Scientist: The target is a phosphoesterase from Clostridium.

Target sequence: MKIAIVSDSHGDLYNLDRAIESLDNIDKIIHLGDHYEDIISLNKKYNRDIIYVAGNNDWDRGDSSLKERLIDIEGLKIFLSHGHRYGIHYGIDKLYYRAKELNADVVLFGHTHRQFYELYDGITFFNPGSIAYPRDIGPGFGLIDINQGEFTIFPMRMQSV

Starting binder sequence: MGIFIRRKKLGKSVRVEAFADLRPDGRVSVTLTVEADDEEEKEEIKKEQREKVKSFLESLGLPVEEIEVR

Predicted complex (target, then binder):
């Protein structure tokens, strides 16, 4: 299963559209929050399977499943959280403890606008960065390939035109 | 920075890091870095991972222009 991972689009569809348009054979798109309605709106064009969580700048519609999610894909347990509820600016410790409670294999998060990858205590942590307003070297997103309980995460950057 | 990690079952430490740039023309450039304890195993992993990365990106319709392996 092939999945695109985006976050922190904040109402700017330019790079989000470029990234999704460039991709063939994507099975799912995950939006990790801060304007998840951007992927809903854009997906009217692409009609892909989408999953999303709410960020600190989103309304969660009173739906607890938008605050955070644990999904299972081919036996891989993936924890989705924007990260703002876990103090992610101060490190991954609080997010890690929640991931342990949930027995997650992978944690996908956003909020910082900085791309991040780390394997810690057998759990993989990935932040794609912001597709629109990076606070690191440039706009980012991610790709994940899941095959029979094995996975690979591929961090991506968008070059300017 | 970009990272691919594949856990080895043999108990040896192997770290594979990659990042990619999506160019305005839709092509992808990749930098692949392999860290391994054994130099002979490191070279085998470089060849394996170069092929896996290329195959994965091309399966998504992303033409790979170059892969720099370190």
């Amino acid at each position: 299963m092939k999945i695109a991972i985006v976050s922190d689009s904040h109402g700017d569809l330019y790079n989000l559209d470029r990234a999704i348009e460039s991709l063939d054979n994507i099975d799912k798109i995950i939006h990790l929050g801060d304007h998840y309605e951007d992927i809903i709106s854009l997906n009217k064009k692409y009609n892909r399977d989408i999953i999303y969580v709410a960020g600190n700048n989103d309304w969660d519609r009173g739906d607890s499943s938008l605050k955070e999610r644990l999904i299972d894909i081919e036996g891989l347990k993936i924890f989705l959280s924007h990260g703002h509820r876990y103090g992610i600016h101060y490190g991954i410790d609080k997010l890690y403890y929640r991931a342990k409670e949930l027995n997650a294999d992978v944690v996908l998060f956003g909020h910082t606008h900085r791309q991040f990858y780390e394997l810690y205590d057998g759990i993989t942590f990935f932040n794609p960065g912001s597709i629109a307003y990076p606070r690191d070297i440039g706009p980012g997103f991610g790709l994940i390939d899941i095959n029979q309980g094995e996975f690979t995460i591929f961090p991506m950057r968008m070059q300017s035109v | 920075m970009g990272i691919f990690i594949r856990r080895k079952k043999l108990g040896k430490s192997v770290r594979v890091e990659a990042f990619a740039d999506l160019r305005p023309d839709g092509r992808v450039s990749v930098t692949l870095t392999v860290e391994a304890d054994d130099e002979e195993e490191k070279e085998e992993i470089k060849k394996e991972q170069r092929e896996k990365v290329k195959s994965f990106l091309e399966s998504l319709g992303l033409p790979v222009e170059e892969i720099e392996v370190r």

Colleague: Every structure and outcome here is a computed prediction, not a laboratory measurement.

Scientist: If we make A20->P in the binder's first strand, does binding suffer?

Colleague: No, predicted binding holds steady. Proline keeps alanine's contact with target M156 and its backbone hydrogen bond to target R157, but leaves target F154. That loss seems tolerable, and we keep the starting design as the working design.

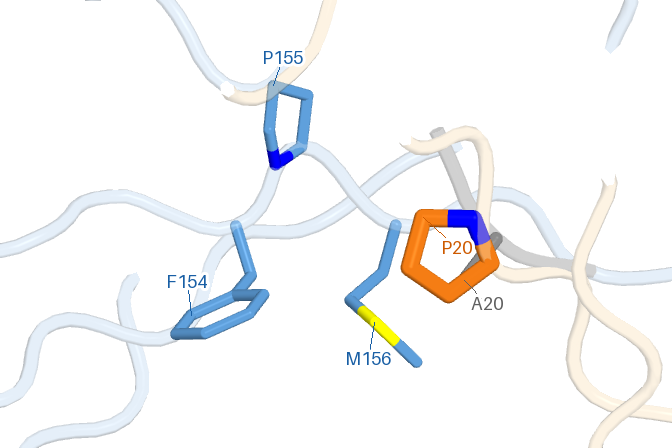
A20->P beside target F154, P155 and M156, with the old side chain gray, the new one orange and target residues blue. Dashes in these pictures mark polar contacts in a single prediction; only those that persist from model to model count as bonds in the text.

Scientist: Is the candidate with L60->G and L62->V worse than the working design?

Colleague: Yes, it is predicted to be far worse, with no reliable bound arrangement. Binder L60, in the helix, normally rests against target K2, I26 and L143, while L62, in the following loop, meets target S22 and L23. Shrinking both probably removes too much nonpolar packing.

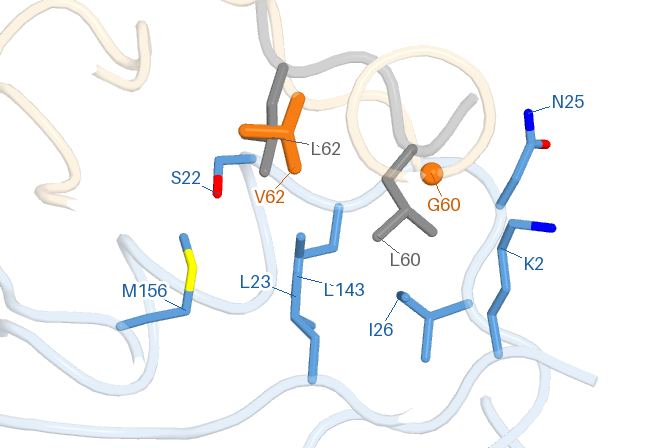
L60->G and L62->V near target K2, S22, L23, I26 and L143.

Scientist: What is your verdict on A20->F?

Colleague: Neutral, with computed binding about level. The ring keeps alanine's contacts and adds target P155. There appears to be room here, but little reward for filling it.

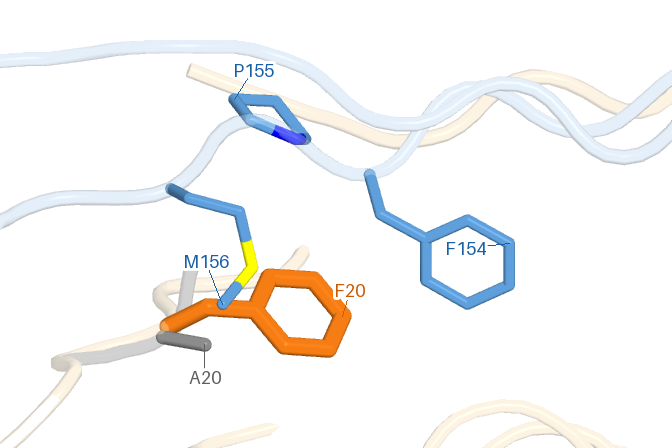
A20->F with target F154, P155 and M156.

Scientist: What is the expected effect of F4->L, in the binder's opening loop?

Colleague: Essentially none. Leucine lies against target T152, I153 and F154 as phenylalanine does, and gains a backbone hydrogen bond to target Y117. An aromatic ring seems unnecessary here.

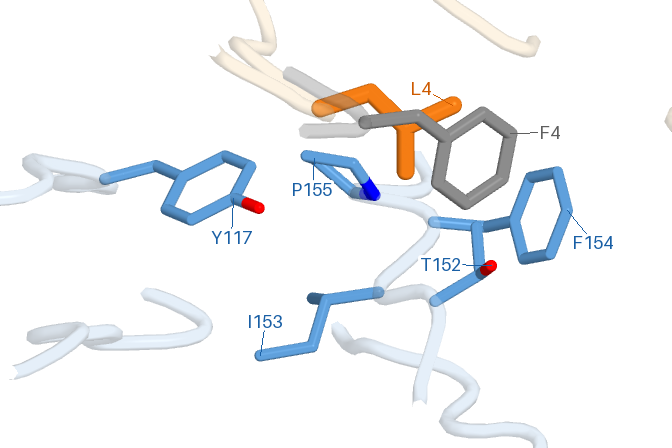
F4->L with target Y117, T152, I153 and F154.

Scientist: Would L57->F, in the helix, cost us any binding?

Colleague: No, predicted binding improves. Leucine reaches only target F154, whereas phenylalanine also reaches target L143 and M156. The broader ring probably covers this hydrophobic strand surface more fully. This becomes the working design.

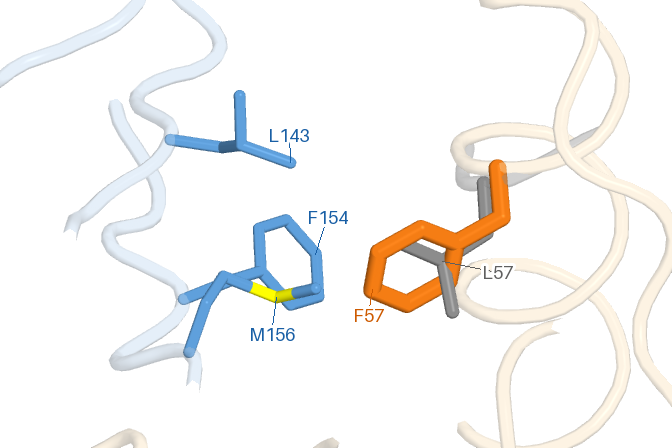
L57->F with target L143, F154 and M156.

Scientist: Does a candidate with F56->Y and L62->F fall below it?

Colleague: Yes, modelled binding is weaker. In the helix, binder Y56 still meets target K2, L143, D145 and F154, and binder F62 still meets target S22 and L23. However, binder L60 loses target L23, I26 and L143, so the larger side chains may be displacing their neighbour.

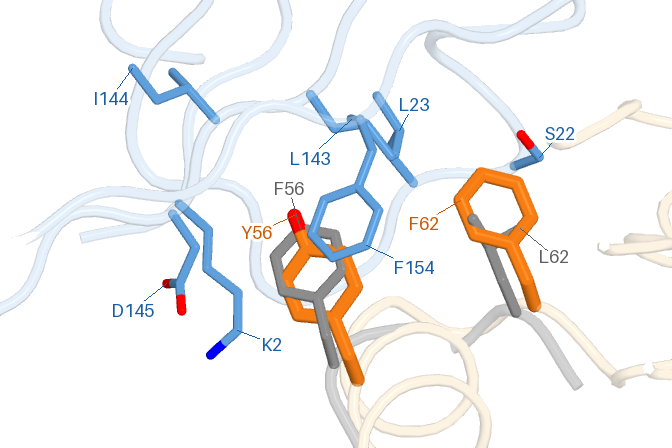
F56->Y and L62->F with target K2, S22, L23, L143, D145 and F154.

Scientist: How do you judge F56->L with F57->L?

Colleague: Unfavourable, as predicted binding drops. Binder position 56 retains only target D145, and position 57 only target F154. Reversing the earlier gain at 57 could account for this, so the separate cost at 56 is unclear.

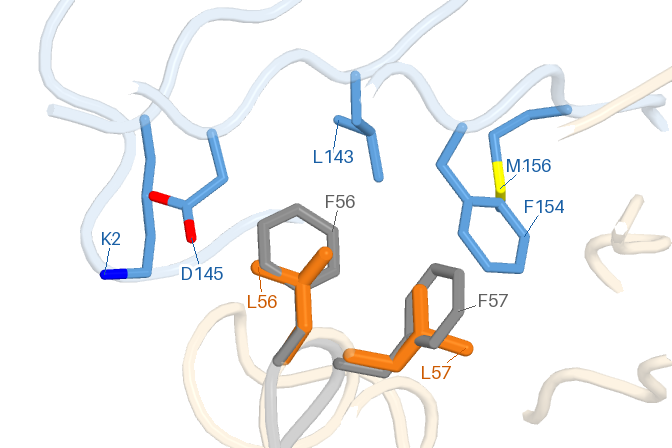
F56->L and F57->L with target K2, L143, D145, F154 and M156.

Scientist: Briefly, what should L60->E do?

Colleague: It is expected to weaken binding. Glutamate forms a salt bridge with target K2 and a hydrogen bond to the backbone of target N25, but gives up leucine's packing against target L23, I26 and L143. The polar gains apparently cannot replace that hydrophobic contact.

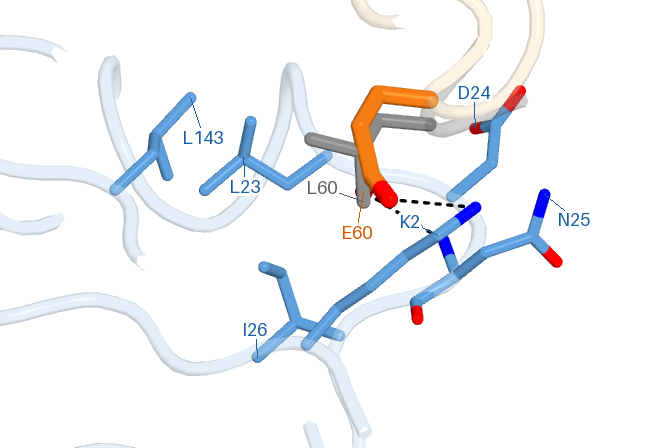
L60->E with target K2, L23, N25, I26 and L143.

Scientist: If we combine L22->D in the first strand with F57->V, does binding suffer?

Colleague: Yes, predicted binding falls, and the binder sits differently. Binder L22 normally packs against target F141 and M158 and makes backbone hydrogen bonds with target R157 and Q159. Neither new residue holds a lasting contact. Charge at one hydrophobic site and lost bulk at another could both contribute.

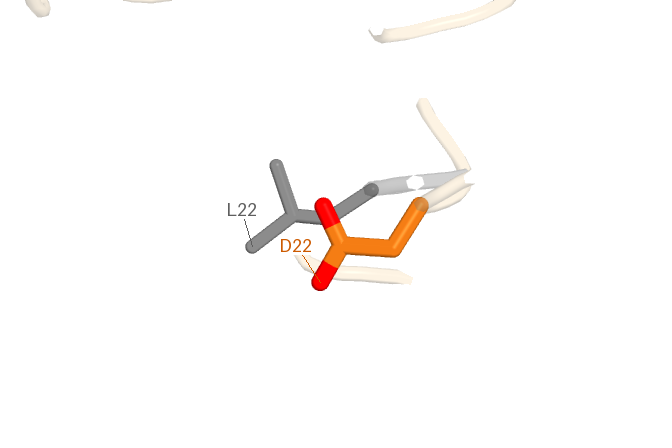
L22->D, with the old binder laid onto the new pose and no target residue near enough to draw.

Scientist: Is the candidate with D21->E and L22->F any worse than the working design?

Colleague: Yes, it is predicted to bind less well. Binder E21 hydrogen-bonds to target Q159, which aspartate simply rests against. Binder F22 keeps the backbone bonds and target M158, but trades target F141 for target S22. The ring may fit less well than leucine, though neither edit is isolated.

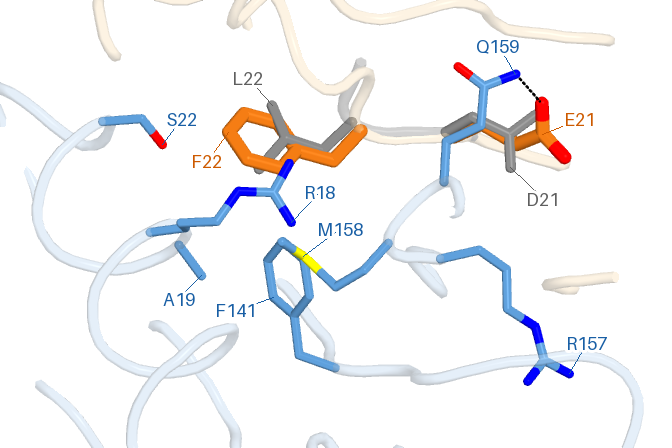
D21->E and L22->F with target S22, F141, R157, M158 and Q159.

Scientist: Your verdict on F57->W with L60->V?

Colleague: Unfavourable, since computed binding goes down. Both binder positions lose target L143 while keeping their other partners. Tryptophan may be too bulky to settle there, or valine too short to reach it.

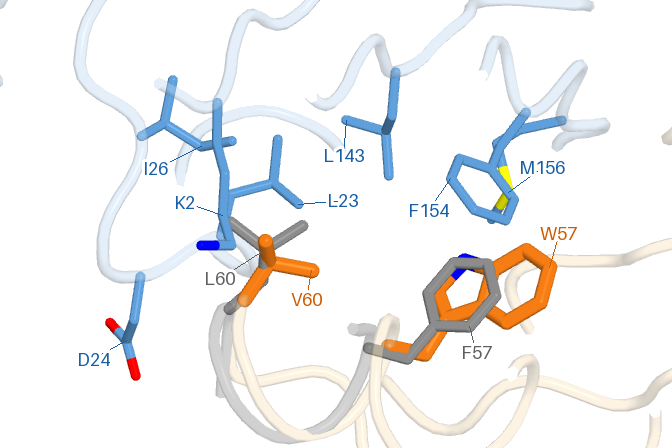
F57->W and L60->V with target K2, L23, I26, L143, F154 and M156.

Scientist: What do you expect from R23->D, in the first strand, with F56->R?

Colleague: Weaker predicted binding, and no dependable placement on the target. Binder R23 only grazes target R18 and Q159, while binder F56 is well packed. I suspect the charge replacing that ring, but the contacts cannot settle it.

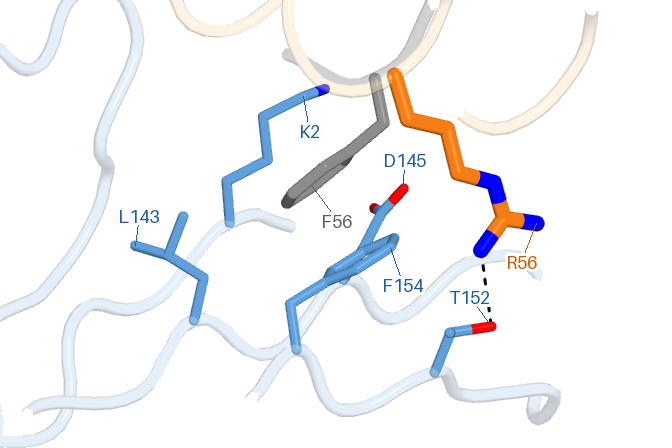
F56->R with target K2, L143, D145, T152 and F154.

Scientist: Would R6->P, in the opening loop, and L60->I harm binding?

Colleague: No, predicted binding improves. Proline gives up arginine's contact with target L119. Isoleucine keeps target K2, I26 and L143 and the backbone bond to target D24, though it leaves target L23. Elsewhere, binder A20 gains a backbone hydrogen bond with target P155, and binder A18 meets target F154. Better strand pairing may explain the gain, but neither edit can be credited alone. Both enter the working design.

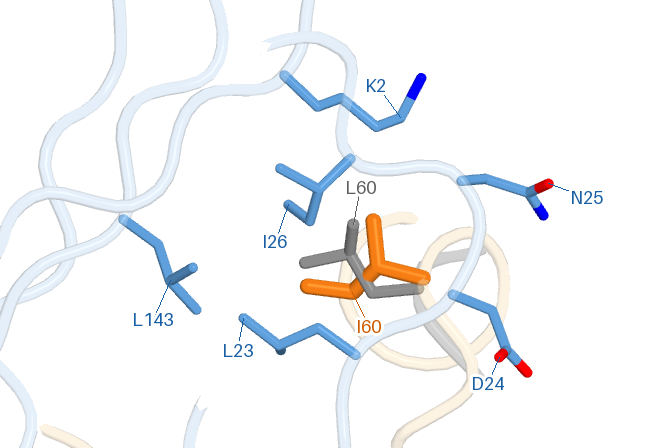
L60->I with target K2, L23, D24, I26 and L143.

Scientist: Does K9->E with F19->L compare poorly with that design?

Colleague: Yes, modelled binding is weaker. Binder K9, in a loop, has a salt bridge to target E150 that glutamate cannot make, and like charges may repel. Binder position 19, in the first strand, only brushes target P155 either way. The lost charge pair is the more visible explanation.

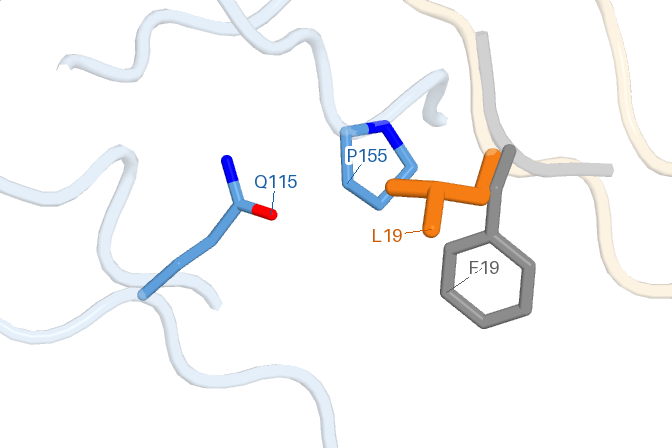
F19->L with target Q115 and P155.

Scientist: How would you rate D21->N with F56->R?

Colleague: Strongly unfavourable, with a large predicted drop. Binder N21 has only a faint hold on target R157 and Q159. Binder R56 meets target T152 and F154 but abandons target K2, L143 and D145, and binder A20 loses its bond to target P155. Both candidates with arginine at 56 fare worse, suggesting it suits this site poorly.

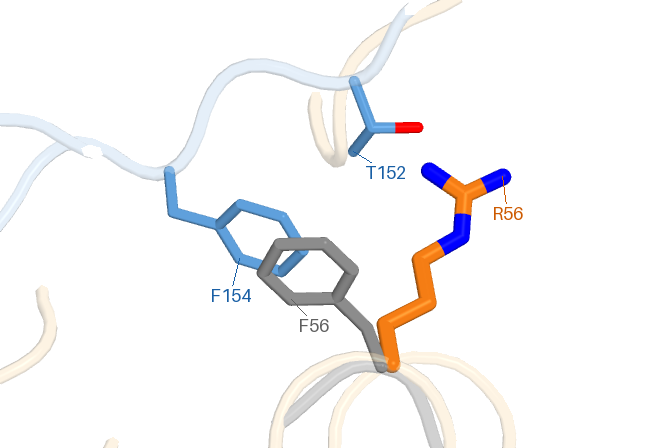
F56->R with target T152 and F154, the old binder laid onto the new pose.

Scientist: In short, what should A18->W, in the first strand, and F56->W do?

Colleague: They are expected to weaken binding greatly. Binder position 18 still touches target F154. Binder W56 keeps phenylalanine's partners and adds a hydrogen bond to target D145, while binder I60 loses target L143. Crowding around target F154 is plausible, but the contacts hardly explain so large a fall.

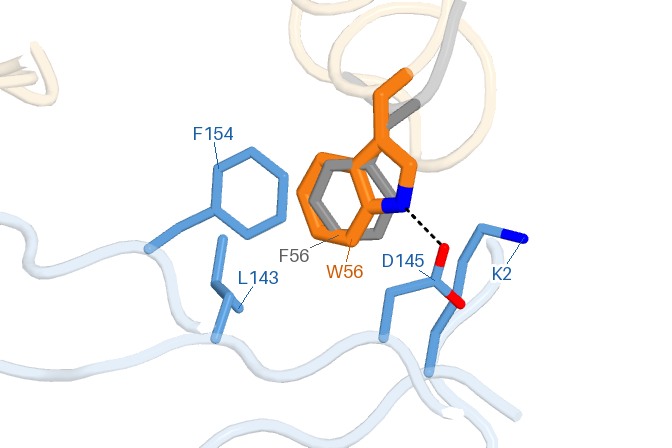
F56->W with target K2, L143, D145 and F154.

Scientist: If we make the loop edits I5->M and P24->A, does binding suffer?

Colleague: No, it is predicted to improve. Binder position 5 has no lasting target contact before or after. Binder A24 keeps target V161 but loses target Q159, and binder L22 loses target M158. These contacts do not explain the gain. The working design takes both edits.

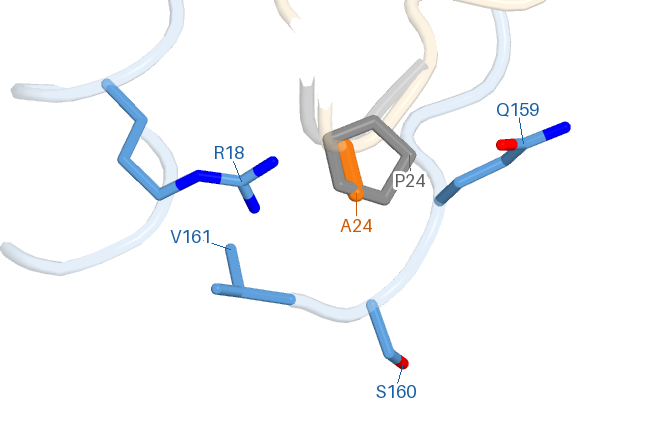
P24->A with target R18, Q159, S160 and V161.

Scientist: Is the candidate with G2->N, in the opening loop, and A20->K worse?

Colleague: Yes, computed binding declines and the binder shifts. Binder N2 just grazes target Y117. Binder K20 hydrogen-bonds to the backbone of target R18, A19 and E21, and its own backbone pairs with target R157 and Q159, as binder L22 normally does. The strand seems to slip out of register. Since proline and phenylalanine are tolerated at 20, charge is a likelier cause than size, though the edits come together.

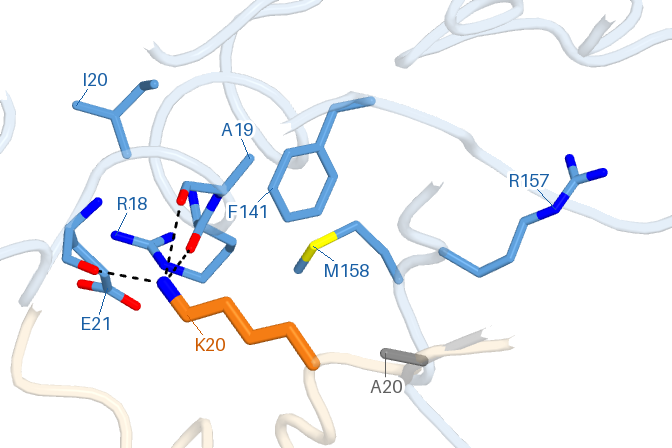
A20->K with target R18, A19, E21, F141, R157 and M158, the old binder laid onto the new pose.

Scientist: What is your verdict on V53->S, in the helix?

Colleague: Unfavourable, as predicted binding goes down. Valine packs against target F154, which the smaller, polar serine scarcely reaches. That ring appears to need nonpolar cover from this position.

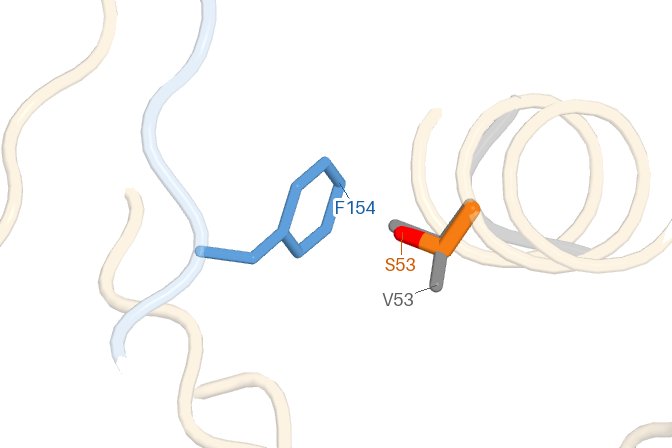
V53->S with target F154.

Scientist: Which design is best overall?

Colleague: The one carrying I5->M, R6->P, P24->A, L57->F and L60->I. It is predicted to bind far better than the start, with a confidently modelled interface.

Final sequence: MGIFMPRKKLGKSVRVEAFADLRADGRVSVTLTVEADDEEEKEEIKKEQREKVKSFFESIGLPVEEIEVR

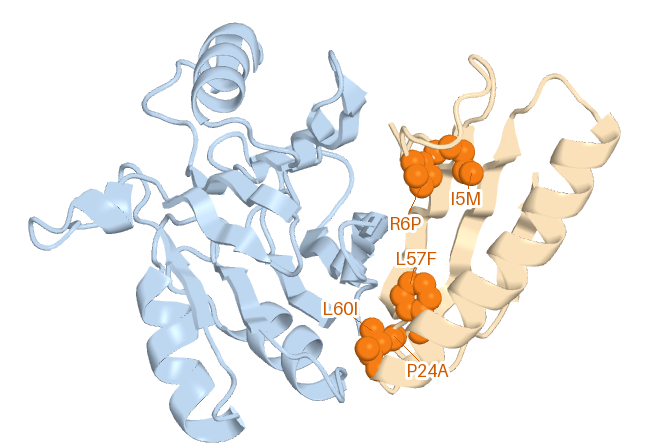
The final complex, target pale blue and binder pale orange, with side chains that differ from the start as orange spheres.

Scientist: So what does this target want from a binder?

Colleague: The predictions favor a paired strand beside a hydrophobic helix face. Binder A20 and L22 make backbone hydrogen bonds along target P155, R157 and Q159, with leucine also packing against target F141. Position 20 accepts uncharged side chains of varied size.

On the helix, they favor binder V53, F56 and F57 around target F154, with F56 extending to target L143 and F57 to target M156. Binder position 60 suits leucine or isoleucine against target K2 and L143, and binder L62 covers target S22 and L23.

They argue against a polar residue at binder position 53 or an acid at 60, even one that makes a salt bridge. With less certainty, because those edits come in pairs, they also disfavor charge at binder positions 20, 22 and 56, reversing the charge at 9, tryptophan around target F154, and shrinking the helix's hydrophobic side chains.